# Mutating a minibinder against a metal-sulfur cluster assembly factor

The binder covers a surface of loops and short helices on its target, a metal-sulfur cluster assembly factor from Bacteroidota. Aromatic and leucine side chains lie there among acidic and small polar residues.

Target sequence: MEIAFNDPRYSDKAIVLTALHNVMDPELFVNIIDLGLVFNIEFKGERTIVITMTFSTRACPLSDSIKMGVRNVLSMAFPEYEVDIIVVWEPEWNFTMLTPEGRKLLGLDR

Starting minibinder, 68 residues: NPLSKEDQERLGLMMAKRDGFTEFSDFEVEDLSPKEMRVLREALEKGGGSMSRFIEEFTRLYEEEILQ

In silico complex, binder last:
């Protein structure tokens, strides 16, 4: 997920993106940004952050744990903001969504 | 840059373990029998890059060919 350098909320979105690197898949031990799970970061209204994301499978047993992690890190970074999480299933997650760092952390592309 | 076939196999097994296949909880790719490897590879092919579809195919093939 990349933020356009001319985005009027670039600084705020960069803070969100950095905070989301602290949200881990507890079984893969890779953060959700490097897994490619986050598709969009949006600031709506006066005090709402909207995170559009997916999970690696529809049956992912960790989805509630991961969503709680997202809310926790963003509540710390933006305490007066609401966090809306939109879960989407299109496009389906696939291995091409891993960042180069995510591949490295999983021991792939040696 | 697509993952190598070997890395796709490793990722597929990681995902199967995470989705609760207790039969594989203690195994690495190197520990799989030839029959188990065939099931893994076929499920990856049928999945066409989709991990959700891979899990569906793997579950069906494992039950049909391994657990029977």
């Amino acid at each position: 997920m990349e933020i356009a350098f001319n985005d009027p909320r670039y600084s705020d979105k960069a803070i969100v993106l950095t905070a989301l690197h602290n949200v881990m898949d507890p079984e893969l031990f890779v953060n959700i940004i490097d897994l490619g799970l986050v598709f969009n970061i949006e600031f709506k209204g006066e005090r709402t952050i909207v995170i559009t994301m997916t999970f690696s499978t529809r049956a992912c047993p960790l989805s509630d744990s991961i969503k709680m992690g997202v809310r926790n890190v963003l509540s710390m970074a933006f305490p007066e903001y609401e966090v809306d999480i939109i879960v989407v299933w299109e496009p389906e997650w696939n291995f091409t969504m891993l960042t180069p760092e995510g591949r490295k952390l999983l021991g792939l592309d040696r | 840059n697509p993952l190598s076939k070997e890395d796709q196999e490793r990722l597929g097994l990681m995902m199967a373990k995470r989705d609760g296949f207790t039969e594989f909880s203690d195994f690495e790719v190197e520990d799989l029998s030839p029959k188990e490897m065939r099931v893994l590879r076929e499920a990856l092919e049928k999945g066409g890059g989709s991990m959700s579809r891979f899990i569906e195919e793997f579950t069906r093939l494992y039950e049909e060919e391994i657990l029977q």

None of these binders has been made or assayed, so all structures and binding effects are predictions.

The binder's N-terminal loop and helix 1 run from target F95, R103, L106 and L108 to target D25, E27, S56 and T57. Helix 3 and the loop before it meet target R58, E92 and W93. Each variant is built on and compared with the working design, the best so far, which is initially the starting sequence. Mutations always refer to the binder.

## R18W, D19T and S50T

What do R18W and D19T in helix 1 do alongside loop mutation S50T? The variant scores below the working design. Originally, R18 forms a salt bridge with target D25 and a hydrogen bond with S56, while D19 and S50 hydrogen bond to target T57 and E92, respectively. Tryptophan cannot supply the salt bridge, a plausible cost, but the variant's placement is too uncertain to show new contacts.

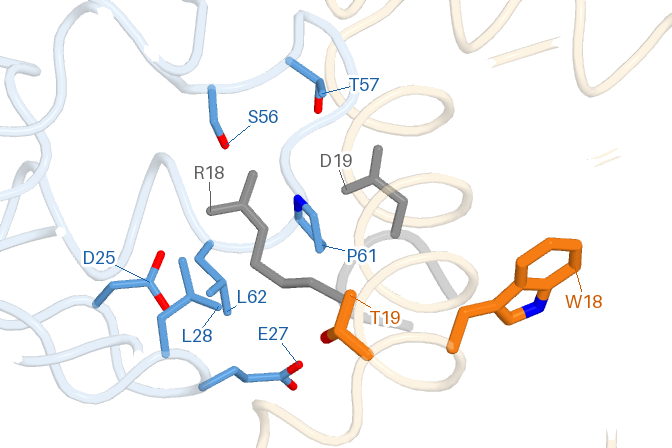
R18W and D19T overlaid on the earlier pose near target D25, S56 and T57, with old side chains gray, new ones orange and target residues blue. The close-ups each come from a single predicted structure, whose polar contacts are dashed; some don't hold up in repeat predictions, and the text doesn't count them.

## M15F, S25Y and E42R

How does M15F fare with S25Y and E42R? Together they are computed to be unfavorable. M15 in helix 1 rests against target S56, whereas loop residue S25 and helix 2 residue E42 have no lasting target contact. No reliable arrangement emerges for the variant, leaving the cause unclear.

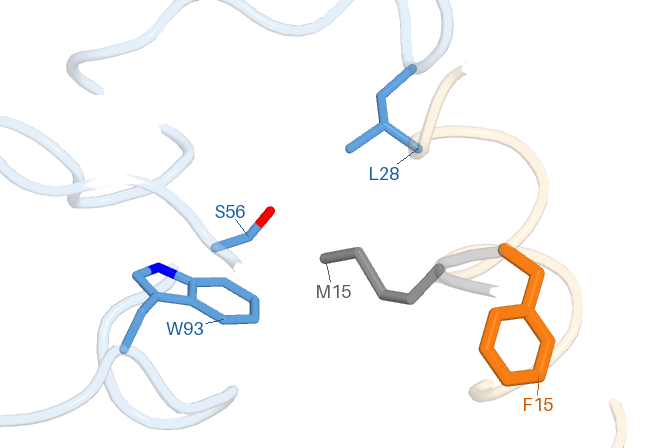
M15F overlaid on the earlier pose beside target L28, S56 and W93.

## D7E, R18Q and S50T

What follows from D7E, R18Q and S50T? The modelled interface deteriorates sharply. D7 in helix 1 lies against target L108 and hydrogen bonds to the D109 backbone. Glutamate may be too long for that geometry, and glutamine at 18 lacks the charge that complements target D25. Both are inferences, as the new complex is uncertain.

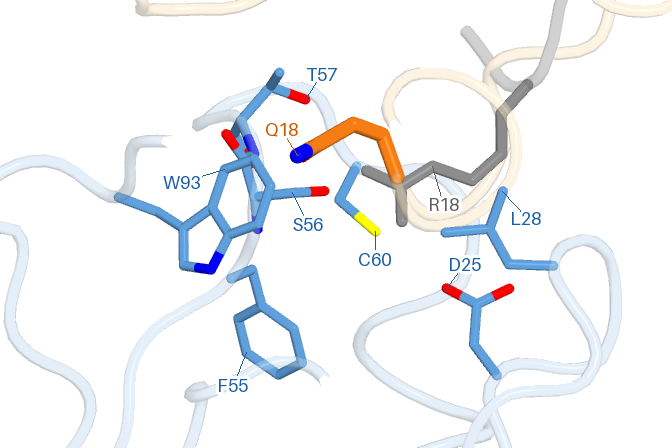
R18Q overlaid on the earlier pose near target D25, S56 and T57.

## L11V, M15Q and R18K

How does helix 1 respond to L11V, M15Q and R18K? This variant scores far below the working design, and its contacts cannot be assigned. Valine shortens the side chain that meets target F95, and glutamine makes position 15 polar. Lysine keeps arginine's charge but lacks its broad hydrogen-bonding head. Any of these could contribute.

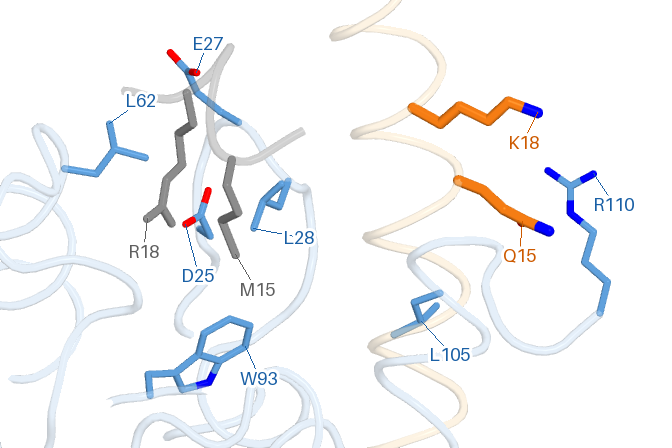
R18K and M15Q overlaid on the earlier pose near target D25, E27, L28 and W93.

## M51R and S52N

What happens with M51R and S52N in helix 3? The pair is computed to be unfavorable. Beforehand, M51 sits against target W93 and S52 hydrogen bonds to the target R58 backbone. A charge may suit methionine's nonpolar niche poorly, though there is no dependable pose to confirm it.

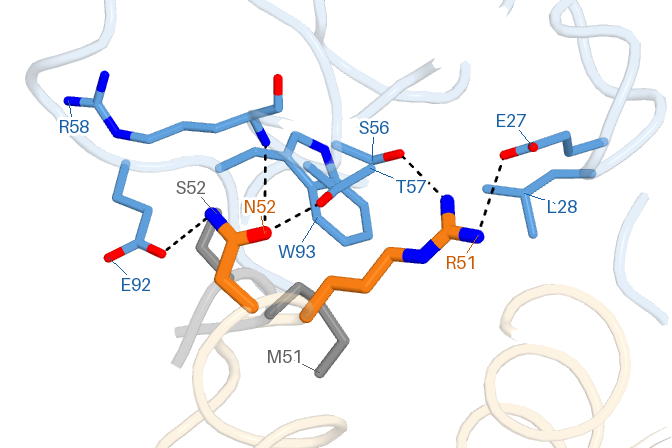
M51R and S52N near target R58, E92 and W93.

## M14K and S50N

Where does a variant with M14K and S50N stand? It scores below the working design. M14 in helix 1 makes a hydrophobic contact with target L106, for which lysine is probably less suited. With the binder's position unresolved, it is unknown whether N50 keeps the bond to target E92.

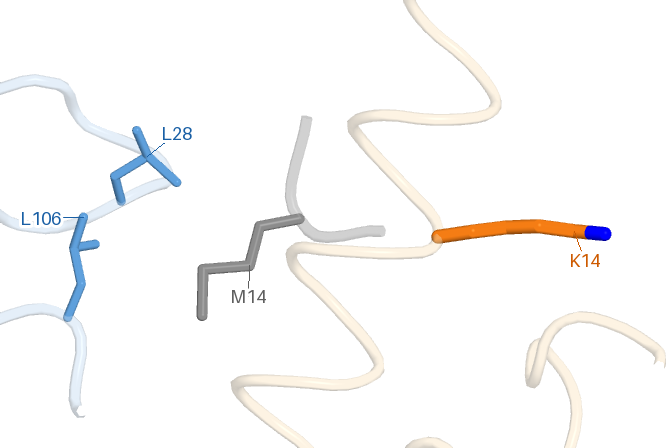
M14K overlaid on the earlier pose beside target L28 and L106.

## M15F, F27K and S50N

What comes of combining M15F, F27K and S50N? The modelled interface improves greatly, and all three mutations pass into the new working design. Where methionine met only target S56, the broad F15 ring lies against L28, S56, T57 and W93. N50 preserves the hydrogen bond to target E92, and loop position 27 has no steady target contact before or after.

The backbones of binder G48 and G49 gain hydrogen bonds to target N94 and F95, respectively, while R18 loses contact with target L62 and D19 its bond to T57. Fuller packing and a better seated loop may explain the gain. Yet M15F and S50N each appear in an earlier unfavorable variant, so context seems to matter and no single mutation earns the credit.

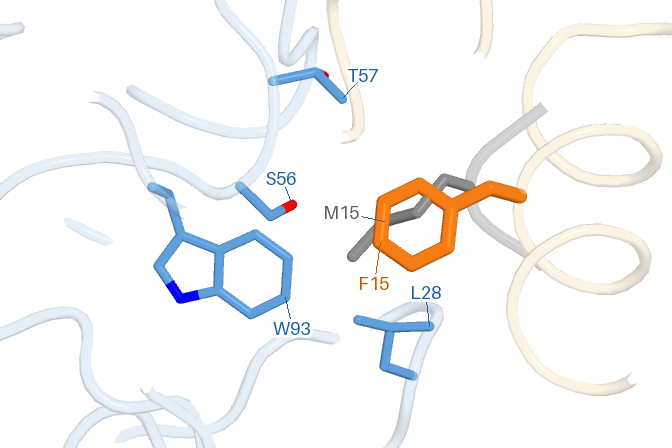
M15F among target L28, S56, T57 and W93.

## N50S and T59I

What if N50S restores the original serine, accompanied by T59I? The result scores far below the new working design. S50 still hydrogen bonds to target E92 and also rests against it, while position 59 in helix 3 makes no consistent target contact either way. The contacts do not explain the drop.

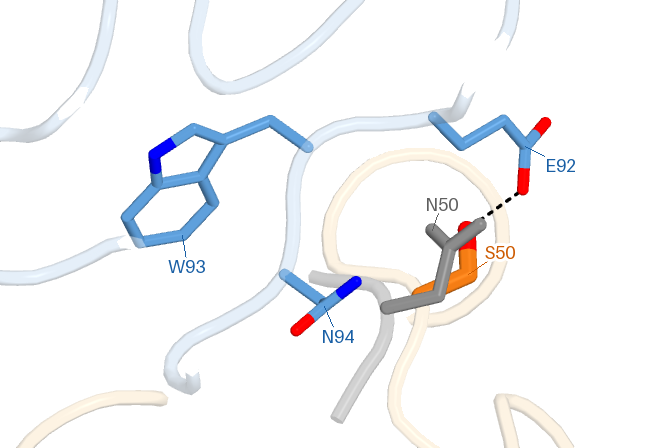
N50S beside target E92, W93 and N94.

## F15Q and G49S

How do F15Q and G49S affect the design? They are computed to be strongly unfavorable, with no trustworthy placement of the binder. Glutamine removes the ring that reaches target L28 and W93. Serine may also restrict the loop shape through which G49 bonds to the target F95 backbone.

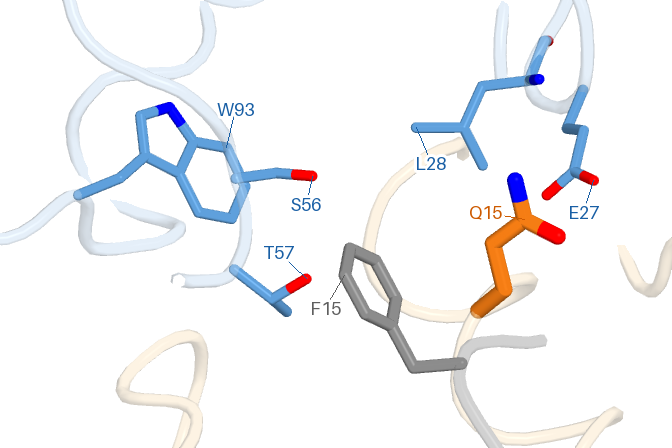
F15Q overlaid on the earlier pose near target L28, S56, T57 and W93.

## L3W and R18H

What is the effect of L3W with R18H? The modelled interface deteriorates markedly. In the working design, loop residue L3 nestles against target F95, R103 and L108, and R18 lies along target E27 while hydrogen bonding to S56 and T57. Tryptophan may be too bulky and histidine too short, but their contacts are uncertain.

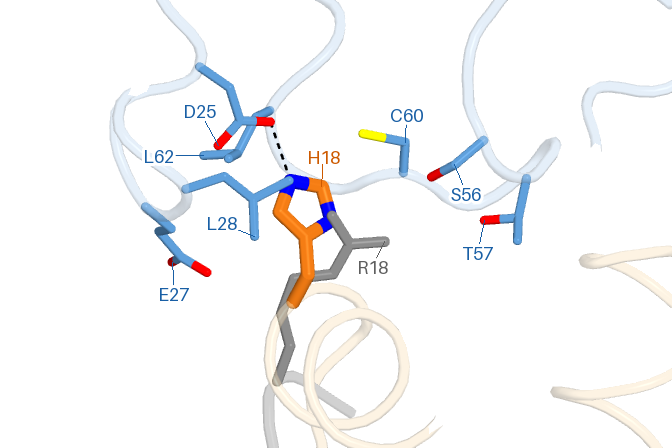
R18H near target D25, E27, S56 and T57.

## D7S, Q8N and M51A

How do the smaller side chains of D7S, Q8N and M51A perform? The variant scores far below the working design. S7 keeps its contacts with target L108 and the D109 backbone, and replaces a close approach of like charges with a hydrogen bond to D109. However, N8 only grazes target F95, which Q8 rested against, and A51 keeps target W93 but loses F95.

Elsewhere, S4 gains a bond to target D109 and F15 reaches F95, while L3 loses target L108 and G48 its bond to N94. These losses and the thinner packing at 8 and 51 may outweigh the gains.

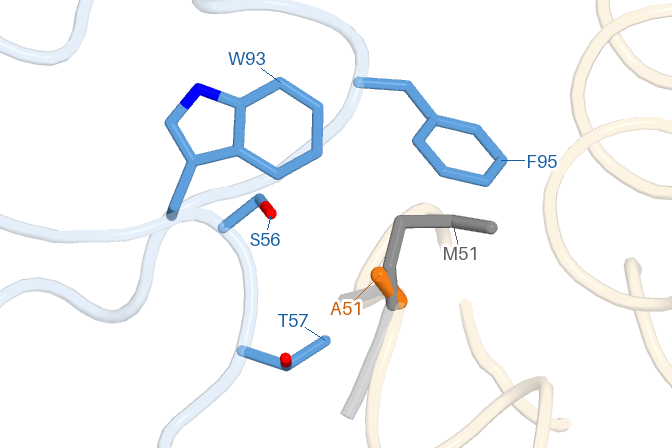
M51A beside target W93 and F95.

## M14F and R18A

What results from M14F and R18A? The pair is computed to be highly unfavorable. F14 retains target L106 and adds L28, and binder R10 now meets target R110. A18 still touches target E27 but cannot form arginine's hydrogen bonds to S56 and T57, which seems the likelier cost.

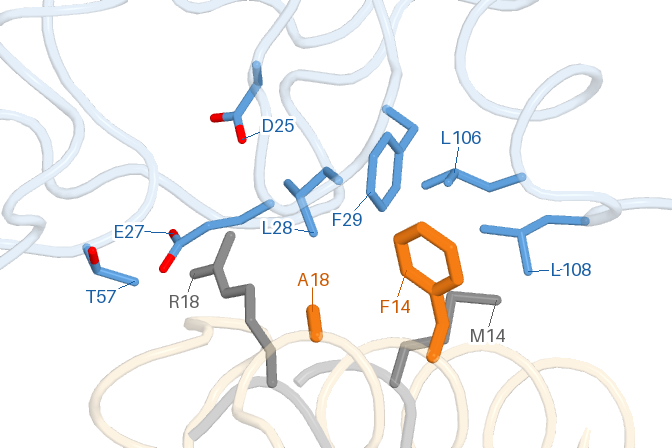
R18A and M14F near target E27, L28, T57 and L106.

## P2W and G49V

How do the loop mutations P2W and G49V turn out? The modelled interface deteriorates severely. P2 only brushes target R103, whereas G49 bonds to the target F95 backbone. Branched valine may disfavor a turn open to glycine, although the variant cannot be positioned well enough to tell.

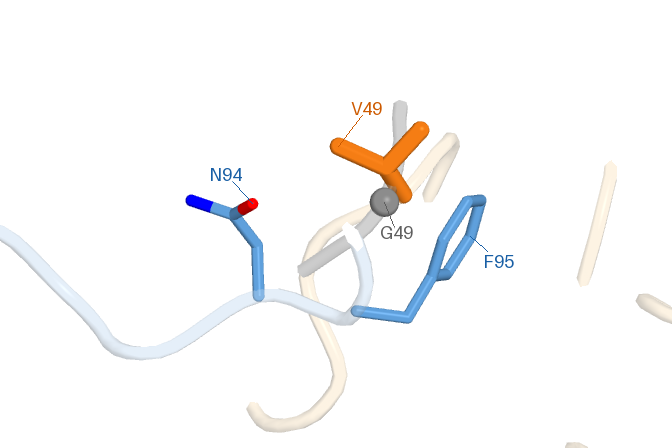
G49V beside target N94 and F95.

## L3F and G49E

What about L3F together with G49E? This variant scores far below the working design. F3 keeps leucine's partners and adds target L98. E49 retains the backbone bond and lies against target N94, F95 and T96, while R18 and D19 regain target L62 and T57. Binder D7 is also no longer close to the like charge of target D109.

Against this, the backbones of N1 and G48 lose their hydrogen bonds to target R103 and N94. The larger side chains may unsettle both loops despite the added packing.

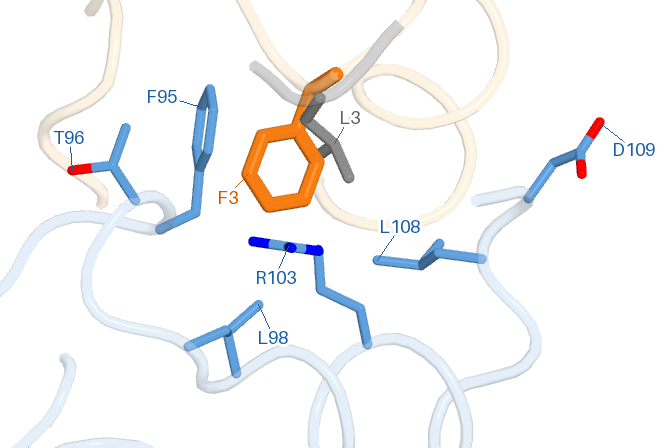
L3F among target F95, L98, R103 and L108.

## N1D and D7G

What changes with N1D and D7G? The modelled interface deteriorates. D1 loses the backbone bond to target R103 and merely skims R103 and R110. G7 gives up the bond to target D109 and most contact with L108, though binder L11 now reaches L108. Glycine may also loosen helix 1.

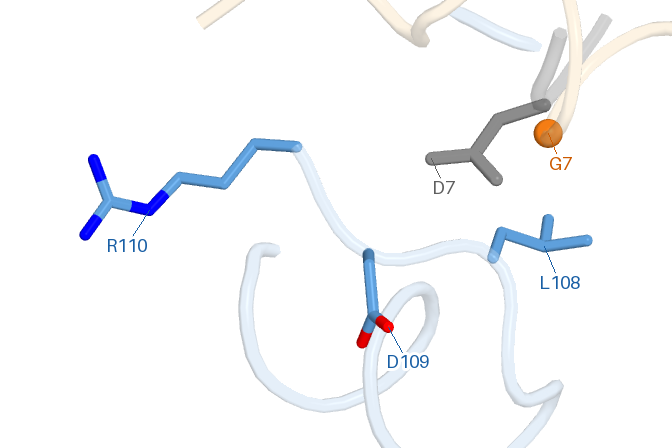
D7G near target L108, D109 and R110.

## S25E and G47A

How does the design respond to S25E and G47A? The pair is computed to be favorable, and both mutations join the working design. Neither loop position 25 nor position 47 in helix 2 steadily touches the target, before or after, so direct contacts offer no explanation. Alanine may stabilize the helix, but its effect cannot be separated from that of S25E.

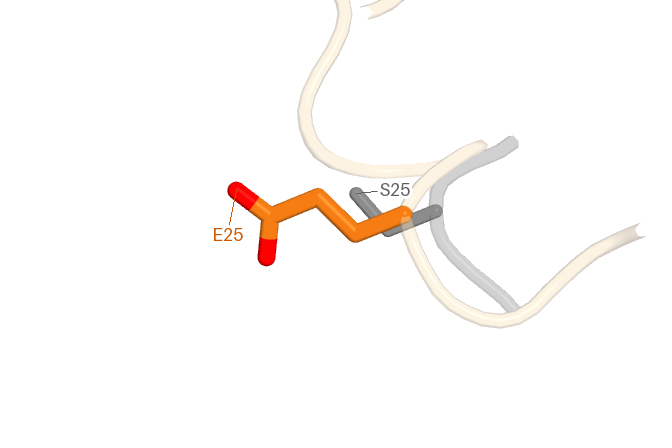
S25E, with no target residue near enough to be drawn.

## The resulting design

The best design overall carries M15F, S25E, F27K, G47A and S50N. It scores far above the start, and its interface is predicted with confidence.

Final sequence: NPLSKEDQERLGLMFAKRDGFTEFEDKEVEDLSPKEMRVLREALEKAGGNMSRFIEEFTRLYEEEILQ

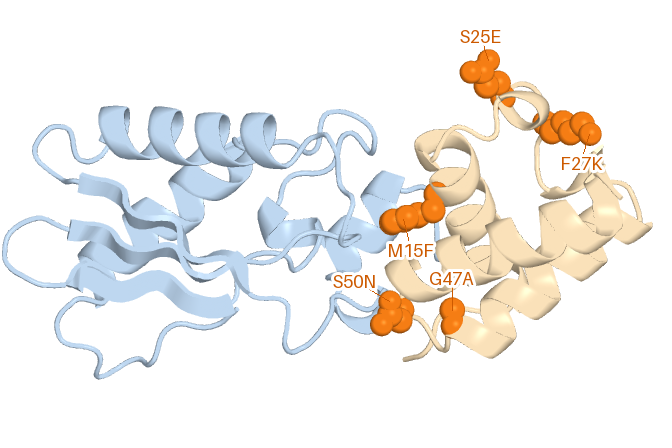
The whole final complex, with the target pale blue, the binder pale orange and side chains that differ from the start as orange spheres.

## What this target wants from a binder

The predictions favor hydrophobic side chains over the target's nonpolar surface: binder L3, L11 and M51, helped by Q8, around target F95, and binder M14 on target L106. With suitable accompanying mutations, they favor phenylalanine at 15, spanning target L28 and W93.

Among polar contacts, they favor arginine at 18, which in the final model forms salt bridges with target D25 and E27 and hydrogen bonds to S56. Binder D7, N50 and S52 supply hydrogen bonds to target D109, E92 and R58, respectively. The binder backbone adds more, from N1 to target R103 and from glycines 48 and 49 to target N94 and F95.

The predictions argue against replacing R18 or G49, enlarging L3, placing glutamine at 15, or making M51 small or charged. Each of these changes comes with other mutations, so the warnings reflect patterns across variants rather than isolated effects.